The starting design was a helical minibinder of 65 residues, set against a Dps DNA-binding ferritin-like protein from an uncultured Caudovirales phage.

Target sequence: MVTFTASIEQKADPVMDYVICLLNSVTTAHILHLSSRSYSQHKALEAFYTEIGDHVDDFVEAFQGKYGLLTKYPATADLFAEQDPIAYLEYLKTEVTTLRRADGFPQDSELQNITDEIMQLIDSTLYKLKFLA

Starting design: QNDENLTDAEAKRLKFDAYRASARGEDPATVRRMVRRAIRAFERLRNPAFEGHIRRLRYLLRALQ

Predicted complex (target, then binder):
Amino acid sequence: MVTFTASIEQKADPVMDYVICLLNSVTTAHILHLSSRSYSQHKALEAFYTEIGDHVDDFVEAFQGKYGLLTKYPATADLFAEQDPIAYLEYLKTEVTTLRRADGFPQDSELQNITDEIMQLIDSTLYKLKFLA
Amino acid sequence: QNDENLTDAEAKRLKFDAYRASARGEDPATVRRMVRRAIRAFERLRNPAFEGHIRRLRYLLRALQ
């Protein structure tokens, strides 16, 4: 009973979760940047939210080119009220590593490569936040 | 409903803590227990708006097998 539309919607559940958590990270990291009392963390968070959106766009546009449009974006953001940027990025890291392997998440190499770039950005940002004064 | 002290914020905190523990490479058995506790907390709230939280926690639980 699977149609083309139903197949796209089934693949979209973990993909939508992934895209939404990454889009929310733009705003969350921006807020953490503005509320930071550490200049080095302020700059690291700025680099993060400036770059992550481009990776999300790359992923979504490539995904939609292969599988069709994502739909049913939520009308509101469920932003996480975390005050510690290291804690937030640790949380986000688990979201990405979990969702990229979830049933229904695409395993196409070019989409997984974009996710590798997102992981590299998260990890390099965690390095800057943890070790640079 | 069933736990007067349980709130939306407490369930979200349990999820957050489990996710951080996973990112830090804490023992998988410990992380699985934290994930299951978070799932139970959301299920007790009986709020359909939180099905996305439960779904993502279940993805993590499967990844920890």
């Amino acid at each position: 009973m699977v149609t083309f539309t139903a197949s796209i919607e089934q693949k979209a559940d973990p993909v939508m979760d992934y895209v939404i958590c990454l889009l929310n990270s733009v705003t969350t990291a921006h807020i953490l940047h503005l509320s930071s009392r550490s200049y080095s963390q302020h700059k690291a968070l700025e680099a993060f939210y400036t770059e992550i959106g481009d990776h999300v766009d790359d992923f979504v546009e490539a995904f939609q080119g292969k599988y069709g449009l994502l739909t049913k974006y939520p009308a509101t953001a469920d932003l996480f009220a975390e005050q510690d940027p290291i804690a937030y990025l640790e949380y986000l890291k688990t979201e990405v590593t979990t969702l990229r392997r979830a049933d229904g998440f695409p395993q196409d190499s070019e989409l997984q490569n974009i996710t590798d770039e997102i992981m590299q950005l998260i990890d390099s940002t965690l390095y800057k936040l943890k070790f640079l004064a | 409903q069933n736990d007067e002290n349980l709130t939306d914020a407490e369930a979200k905190r349990l999820k957050f803590d489990a996710y951080r523990a996973s990112a830090r490479g804490e023992d998988p058995a410990t992380v699985r227990r934290m994930v299951r506790r978070a799932i139970r907390a959301f299920e007790r709230l009986r709020n359909p708006a939180f099905e996305g939280h439960i779904r993502r926690l279940r993805y993590l639980l499967r990844a920890l097998q």

All structures and changes in binding described here were computed, and none was checked by experiment.

The binder met the target with its first and third helices. On helix 1, Phe16 lay among target Phe80, Glu82, Ala87, Tyr88 and Tyr91, while Tyr19 and Ala23 sat against the helix carrying target Thr94. Salt bridges joined binder Lys12 to target Asp78, binder Lys15 to target Glu95, and binder Arg20 and Arg24 to target Glu90. On helix 3, Tyr59 rested on target Pro14, Leu99 and Ala102, and Arg55, Arg56 and Arg62 paired with acidic target residues. Each variant was made from the working design, the best one up to that point.

Arg20Glu reversed the charge of a helix 1 residue that had touched target Ala87 and paired with target Glu90. The change seemed to hurt predicted binding badly. Glu20 still reached Ala87 but placed its negative charge beside Glu90, and the bridge from binder Arg24 to Glu90 disappeared too. Repulsion between the carboxylates was the likely cause.

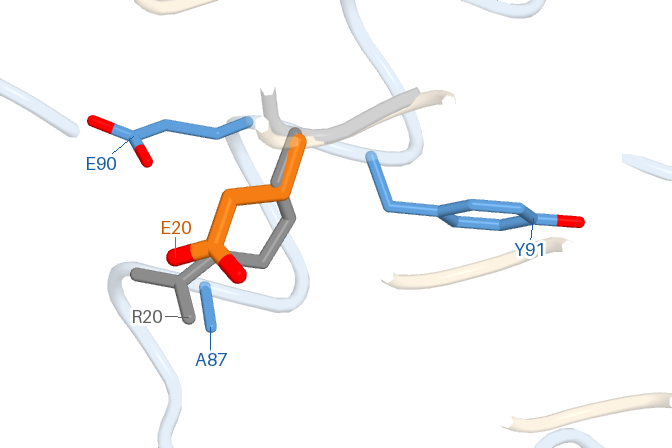
Arg20Glu beside target Ala87, Glu90 and Tyr91, with the old side chain in gray, the new one in orange and target residues in blue. The close-ups each come from a single predicted structure, whose polar contacts are dashed; the text follows the consensus of the predictions, so the two can differ.

Arg13Gln replaced a helix 1 arginine that only grazed target Glu82. Predicted binding by this variant surpassed that of the starting design, and it became the working design. Gln13 hydrogen-bonded to target Gln83, binder Phe16 shifted its contact from Glu82 to Gln83, and binder Lys12 settled against target Asp78. The shorter, neutral amide probably helped seat the helix against this target loop.

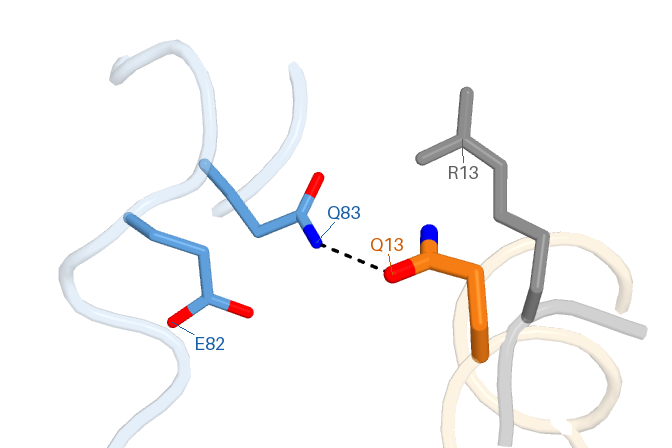
Arg13Gln with target Glu82 and Gln83.

Tyr19His altered a helix 1 residue that lay against target Tyr91, Thr94 and Glu95, with a backbone hydrogen bond to Thr94. Computed affinity stayed about level, and the edit was not kept. His19 preserved those contacts and added a hydrogen bond to Glu95, while a few small contacts formed elsewhere. Either ring apparently covered the site adequately.

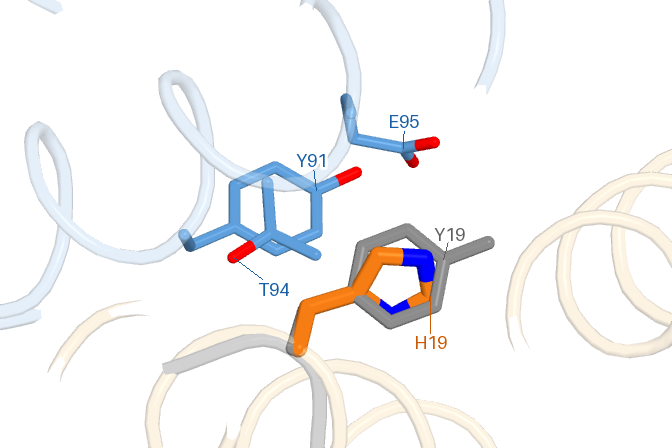
Tyr19His with target Tyr91, Thr94 and Glu95.

Ser22Asn enlarged a helix 1 residue that just brushed target Thr94. With this edit, recognition of the target was expected to continue much as before, so the serine stayed. Asn22 leaned on Thr94 and hydrogen-bonded to it. A bond at the edge of an interface may do little more than replace one to water.

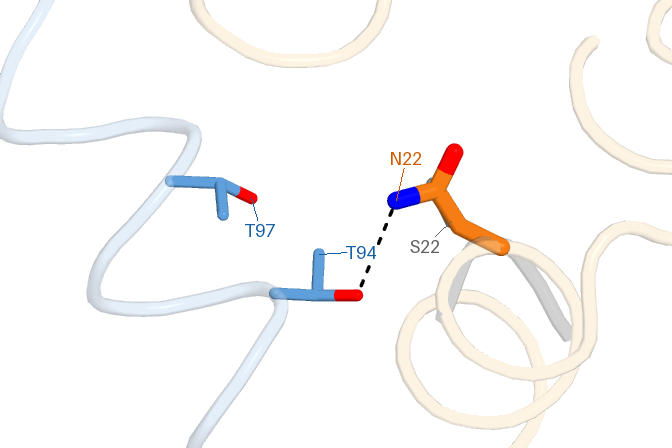
Ser22Asn with target Thr94 and Thr97.

Phe16Val removed the ring nestled among target Phe80, Gln83, Ala87, Tyr88 and Tyr91. The change seemed to hurt in the model and was dropped. Val16 reached only Phe80 and Tyr91, and binder Gln13 lost its bond to Gln83. Binder Lys15 gained contact with Tyr91, but valine was probably too small to fill the pocket.

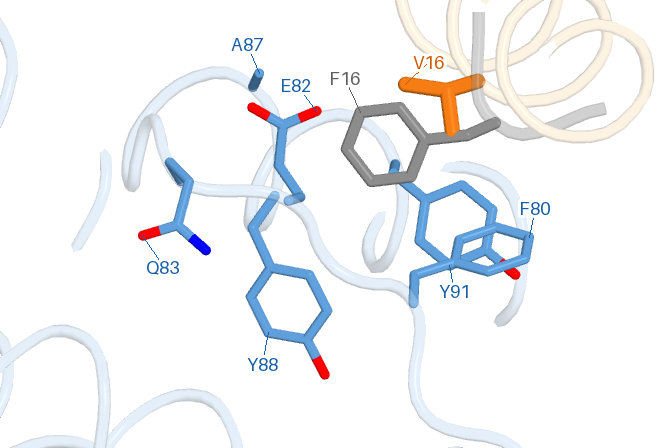
Phe16Val with target Phe80, Gln83, Ala87, Tyr88 and Tyr91.

Arg55Leu changed a helix 3 residue that had paired with target Asp17 at the start but had no consistent partner in the working design. Modelled binding resembled that of the working design, which was retained. Leu55 only skimmed target Ala12, suggesting that little was at stake here for either side chain.

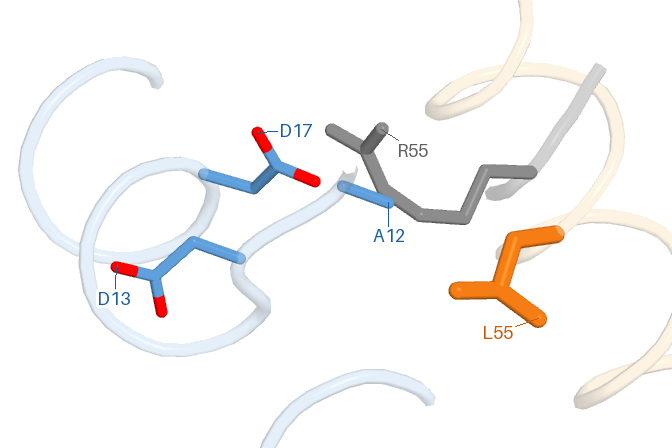
Arg55Leu with target Ala12, Asp13 and Asp17.

Lys12Leu took away the helix 1 lysine that lay along target Asp78 and Phe80 and formed a salt bridge with Asp78. Predicted affinity fell sharply, and the variant was discarded. Leu12 found no lasting contact, and binder Gln13 and Phe16 both lost touch with target Gln83. The charge pair likely anchored this part of the helix to the target loop.

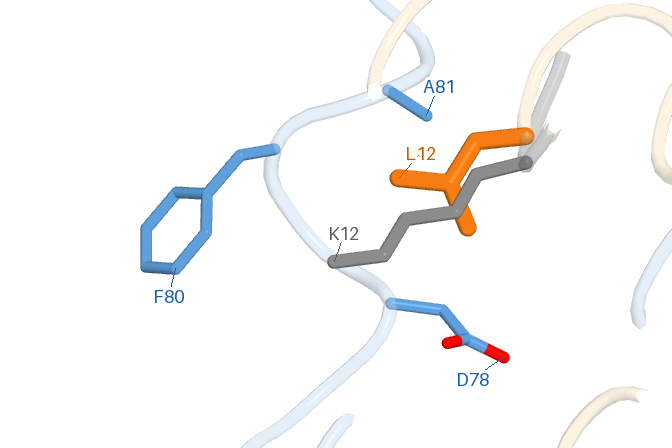
Lys12Leu with target Asp78, Phe80 and Ala81.

Gln13Ile put a branched hydrocarbon in place of the binder amide bonded to target Gln83. Recognition was predicted to deteriorate greatly, so Gln13 remained. Ile13 made no stable contact, binder Phe16 slid back from Gln83 to target Glu82, and binder Lys12 lay less closely on target Asp78. Isoleucine cannot hydrogen-bond through its side chain, which probably made it a poor match for this polar spot.

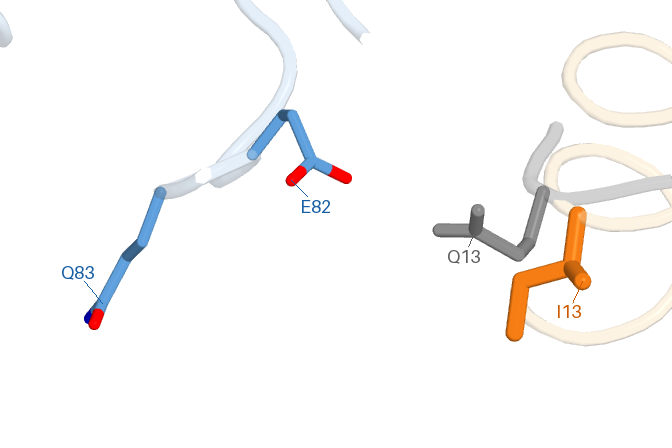
Gln13Ile with target Glu82 and Gln83.

Arg20Lys kept the positive charge of a binder residue that rested on target Ala87 and Glu90 and bridged to the latter. The change seemed to do serious harm to computed binding and was rejected. Lys20 touched only Ala87, and the binder's contacts with target Gln83 vanished, along with some of its hold on target Asp78. Charge alone was apparently not enough, and lysine may have been too flexible to sit firmly here.

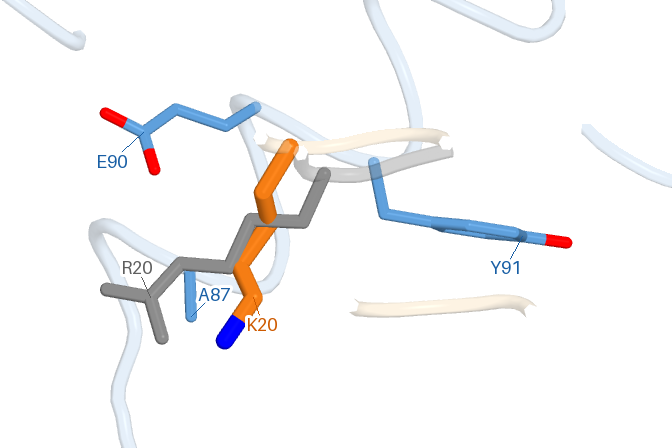
Arg20Lys with target Ala87, Glu90 and Tyr91.

Phe16Tyr added a hydroxyl to the binder ring that sat in the pocket between target Phe80, Gln83, Ala87, Tyr88 and Tyr91. Predicted binding trailed far behind that of the working design, and the edit was set aside. Tyr16 touched Phe80, Tyr91 and target Glu82 but none of the others, and the bond from binder Gln13 to Gln83 broke. The pocket probably had no room or partner for the hydroxyl, forcing the ring to shift.

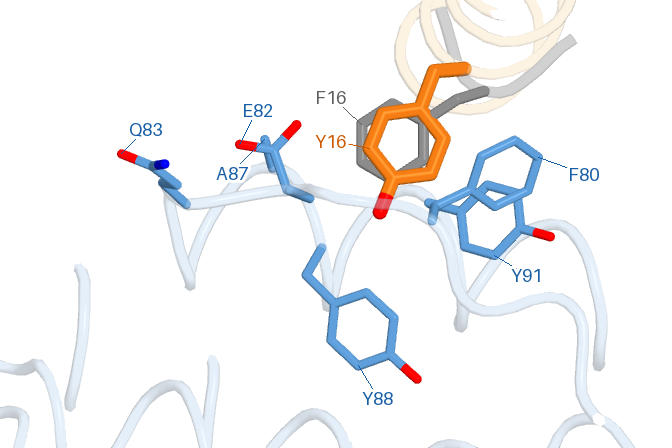
Phe16Tyr with target Phe80, Glu82, Gln83, Ala87, Tyr88 and Tyr91.

Lys12Phe placed an aromatic ring where the binder's lysine had paired with target Asp78 and touched target Phe80. Modelled affinity dropped steeply, and the lysine was kept. Phe12 held on to neither residue, and the neighboring contacts with target Gln83 were lost again. As with leucine, a nonpolar side chain seemed unable to stand in for the salt bridge.

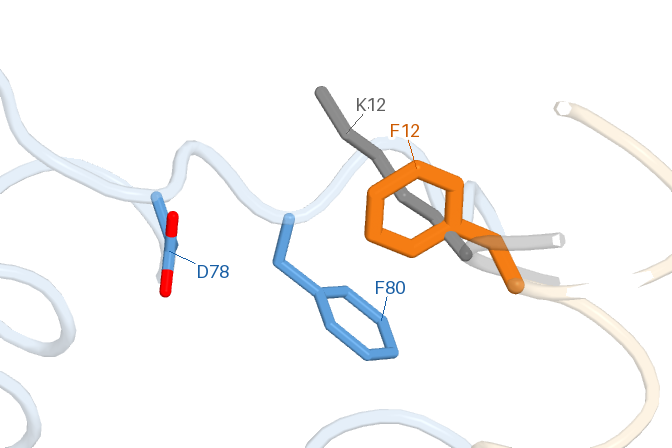
Lys12Phe with target Asp78 and Phe80.

Tyr59Arg replaced the helix 3 ring that rested on target Leu99 and Ala102. Recognition was expected to deteriorate, and the edit was not adopted. Arg59 kept both contacts, reached target Pro14 and Thr98, and paired with target Asp17, while binder Lys15 lost its bridge to target Glu95. Despite touching more residues, a flexible, charged chain may have covered this largely nonpolar patch less well than a ring.

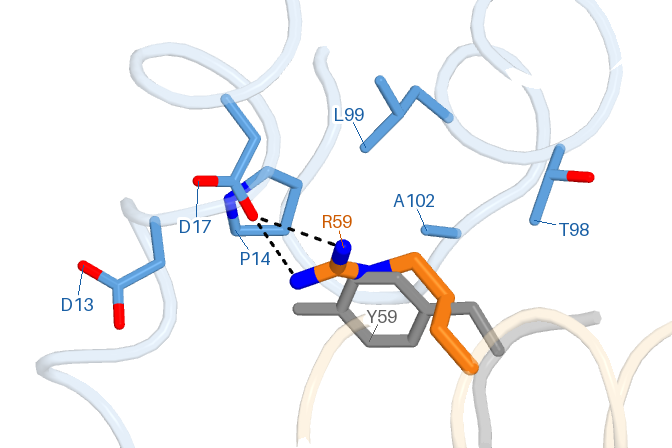
Tyr59Arg with target Pro14, Asp17, Thr98, Leu99 and Ala102.

Ser22Leu brought a larger, nonpolar side chain to the binder position that lightly touched target Thr94. The change seemed to hurt predicted binding severely and was abandoned. Leu22 itself still only grazed Thr94. Further along, binder Lys12 and Gln13 lost contacts with the target loop, while binder Lys15 and Tyr19 gained some with target Tyr91 and Glu95. The helix may have shifted, but the contacts at position 22 did not explain so large a loss.

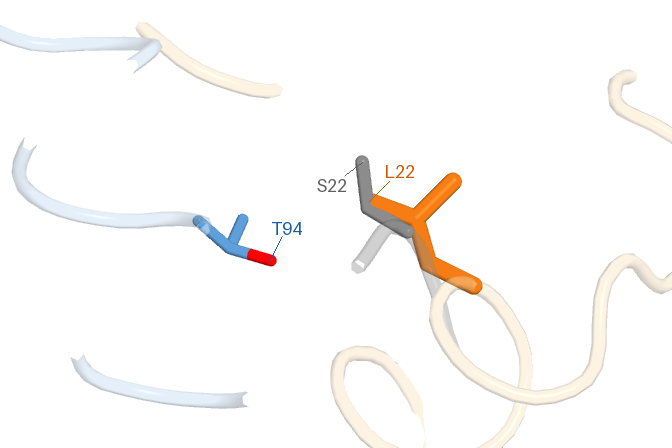
Ser22Leu with target Thr94.

Arg20Val exchanged the binder arginine on target Ala87 and Glu90, along with its salt bridge, for a small nonpolar residue. Computed binding exceeded that of the working design, and the edit was carried forward. Val20 fitted against Ala87 and target Tyr91, while binder Arg24 still paired with Glu90. Taken with the lysine and glutamate results, this suggested that a snug fit mattered more here than charge, with compact valine filling a nonpolar niche and leaving neighboring contacts intact.

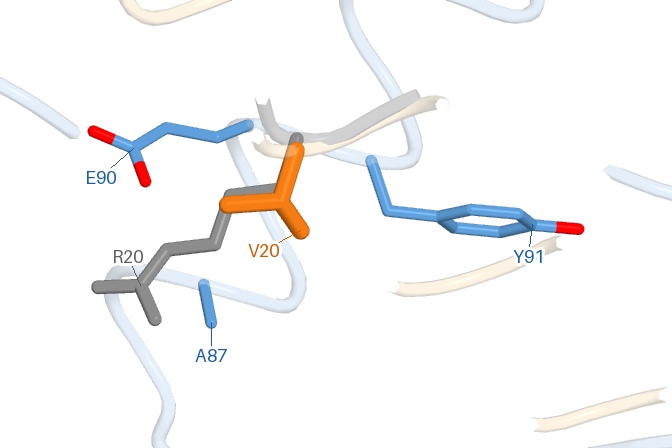
Arg20Val with target Ala87, Glu90 and Tyr91.

Phe16Ile substituted a branched aliphatic chain for the binder ring that touched target Phe80, Gln83, Ala87, Tyr88 and Tyr91. Predicted affinity fell, so Phe16 stayed. Like valine, Ile16 reached only Phe80 and Tyr91, and binder Lys12 and Gln13 loosened their hold on the target loop. Being hydrophobic was apparently insufficient without the reach and flat shape of a phenyl ring.

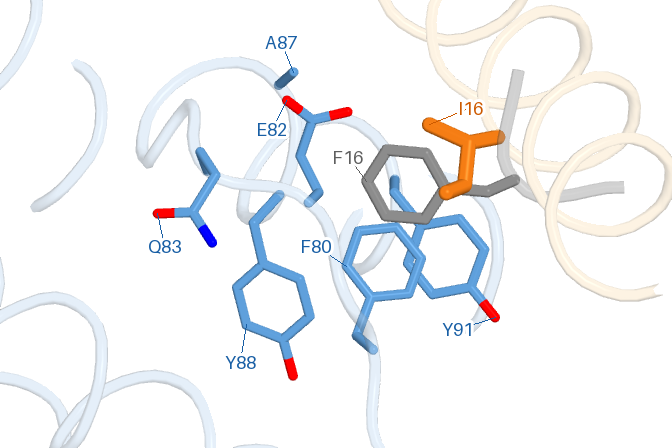
Phe16Ile with target Phe80, Gln83, Ala87, Tyr88 and Tyr91.

Tyr19His was then made in the design carrying Val20, where the tyrosine still lay on target Tyr91, Thr94 and Glu95. Recognition was predicted to continue essentially unaltered, and the tyrosine was retained. His19 again kept these contacts and hydrogen-bonded to Glu95, with minor gains and losses elsewhere. The extra bond perhaps just offset the smaller ring.

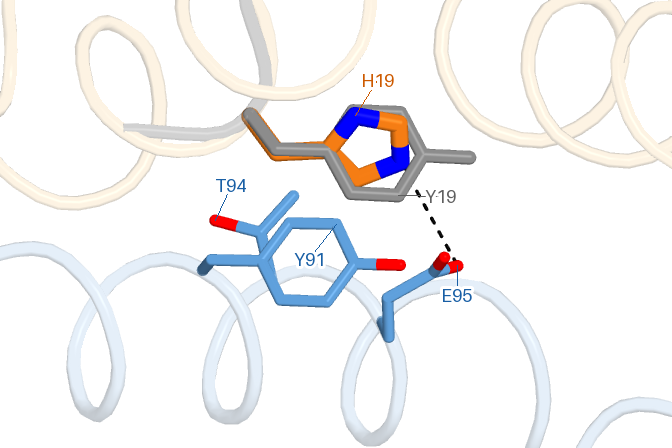
Tyr19His in the Val20 design, with target Tyr91, Thr94 and Glu95.

Ala23His enlarged a helix 1 residue that touched target Glu90 and shared a backbone hydrogen bond with target Thr94. The change seemed to do little to modelled binding and was not kept. His23 lay against Glu90 and target Lys93 but lost the bond to Thr94, so gain and loss may have cancelled.

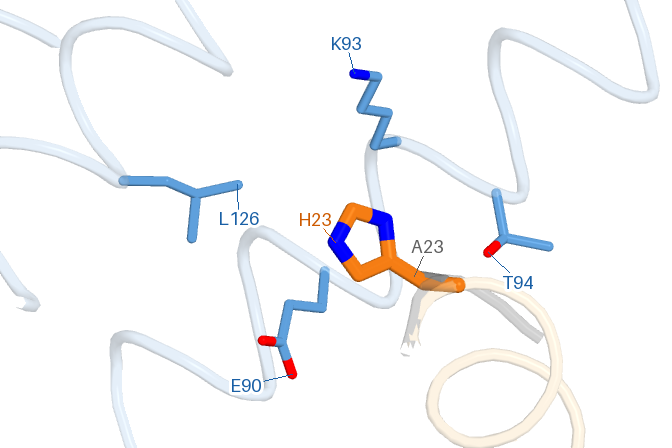
Ala23His with target Glu90, Lys93 and Thr94.

Lys15Phe put a ring in place of the helix 1 lysine that paired with target Glu95. Predicted binding surpassed that of the working design, and the edit was adopted. Phe15 lay against target Phe80 and Tyr91, which also flanked binder Phe16. Extending this aromatic cluster probably outweighed the lost salt bridge, as well as the contacts lost between binder Lys12 and Phe80 and between binder Arg56 and target Asp17 and Leu99.

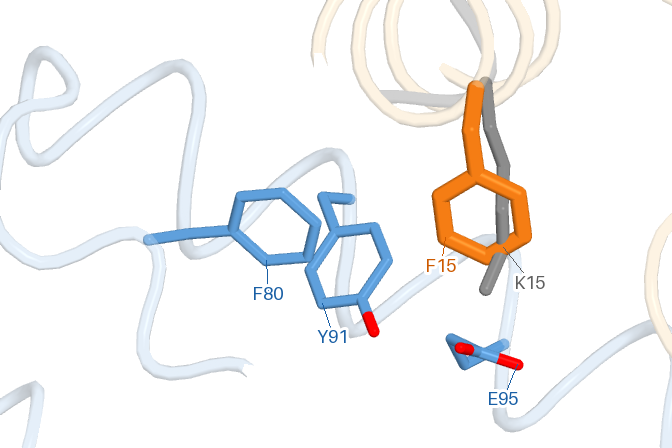
Lys15Phe with target Phe80, Tyr91 and Glu95.

His53Tyr changed a helix 3 residue that rested on target Asp78 and hydrogen-bonded to it. Computed affinity held roughly level, and the histidine remained. Tyr53 made the same contacts, suggesting that either polar ring could serve.

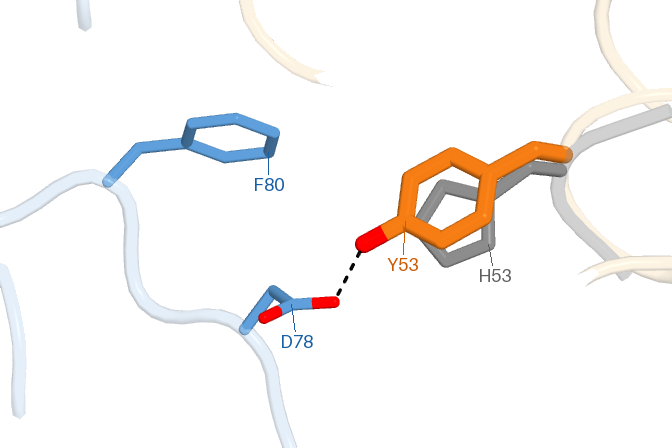
His53Tyr with target Asp78 and Phe80.

The best design overall carried Arg13Gln, Arg20Val and Lys15Phe. It was predicted to bind far better than the starting design, and its interface was modelled with confidence.

Final design: QNDENLTDAEAKQLFFDAYVASARGEDPATVRRMVRRAIRAFERLRNPAFEGHIRRLRYLLRALQ

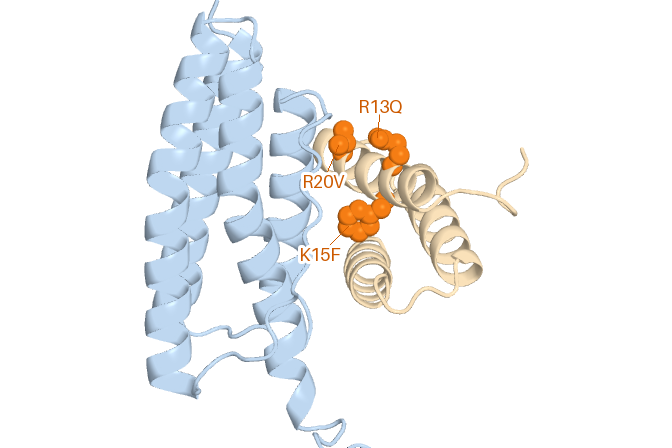
The final complex, with the target in pale blue, the binder in pale orange and the side chains that differ from the start as orange spheres.

The predictions favored a nonpolar core on binder helix 1, centered on target Phe80, Ala87, Tyr88 and Tyr91. Phenylalanine suited position 16 better than valine, isoleucine or tyrosine. Another phenylalanine at 15 and a compact valine at 20 each outdid a residue that had formed a salt bridge, even though the surrounding target surface was acidic.

Beside that core, the predictions favored specific polar partners for the target loop: lysine at binder position 12 for Asp78, and glutamine at 13 for Gln83. On helix 3, tyrosine was preferred to arginine at 59, over target Leu99 and Ala102. Binder Arg24 and Arg56 supplied salt bridges to target Glu90 and Glu95, though neither was edited. Positions 19, 23, 53 and 55 tolerated the substitutions tried, as did 22 with asparagine, and added hydrogen bonds at 19 and 22 brought no clear predicted gain. The choices the predictions most strongly disfavored were nonpolar residues at binder positions 12 and 13, tyrosine at 16, glutamate or lysine at 20, and leucine at 22.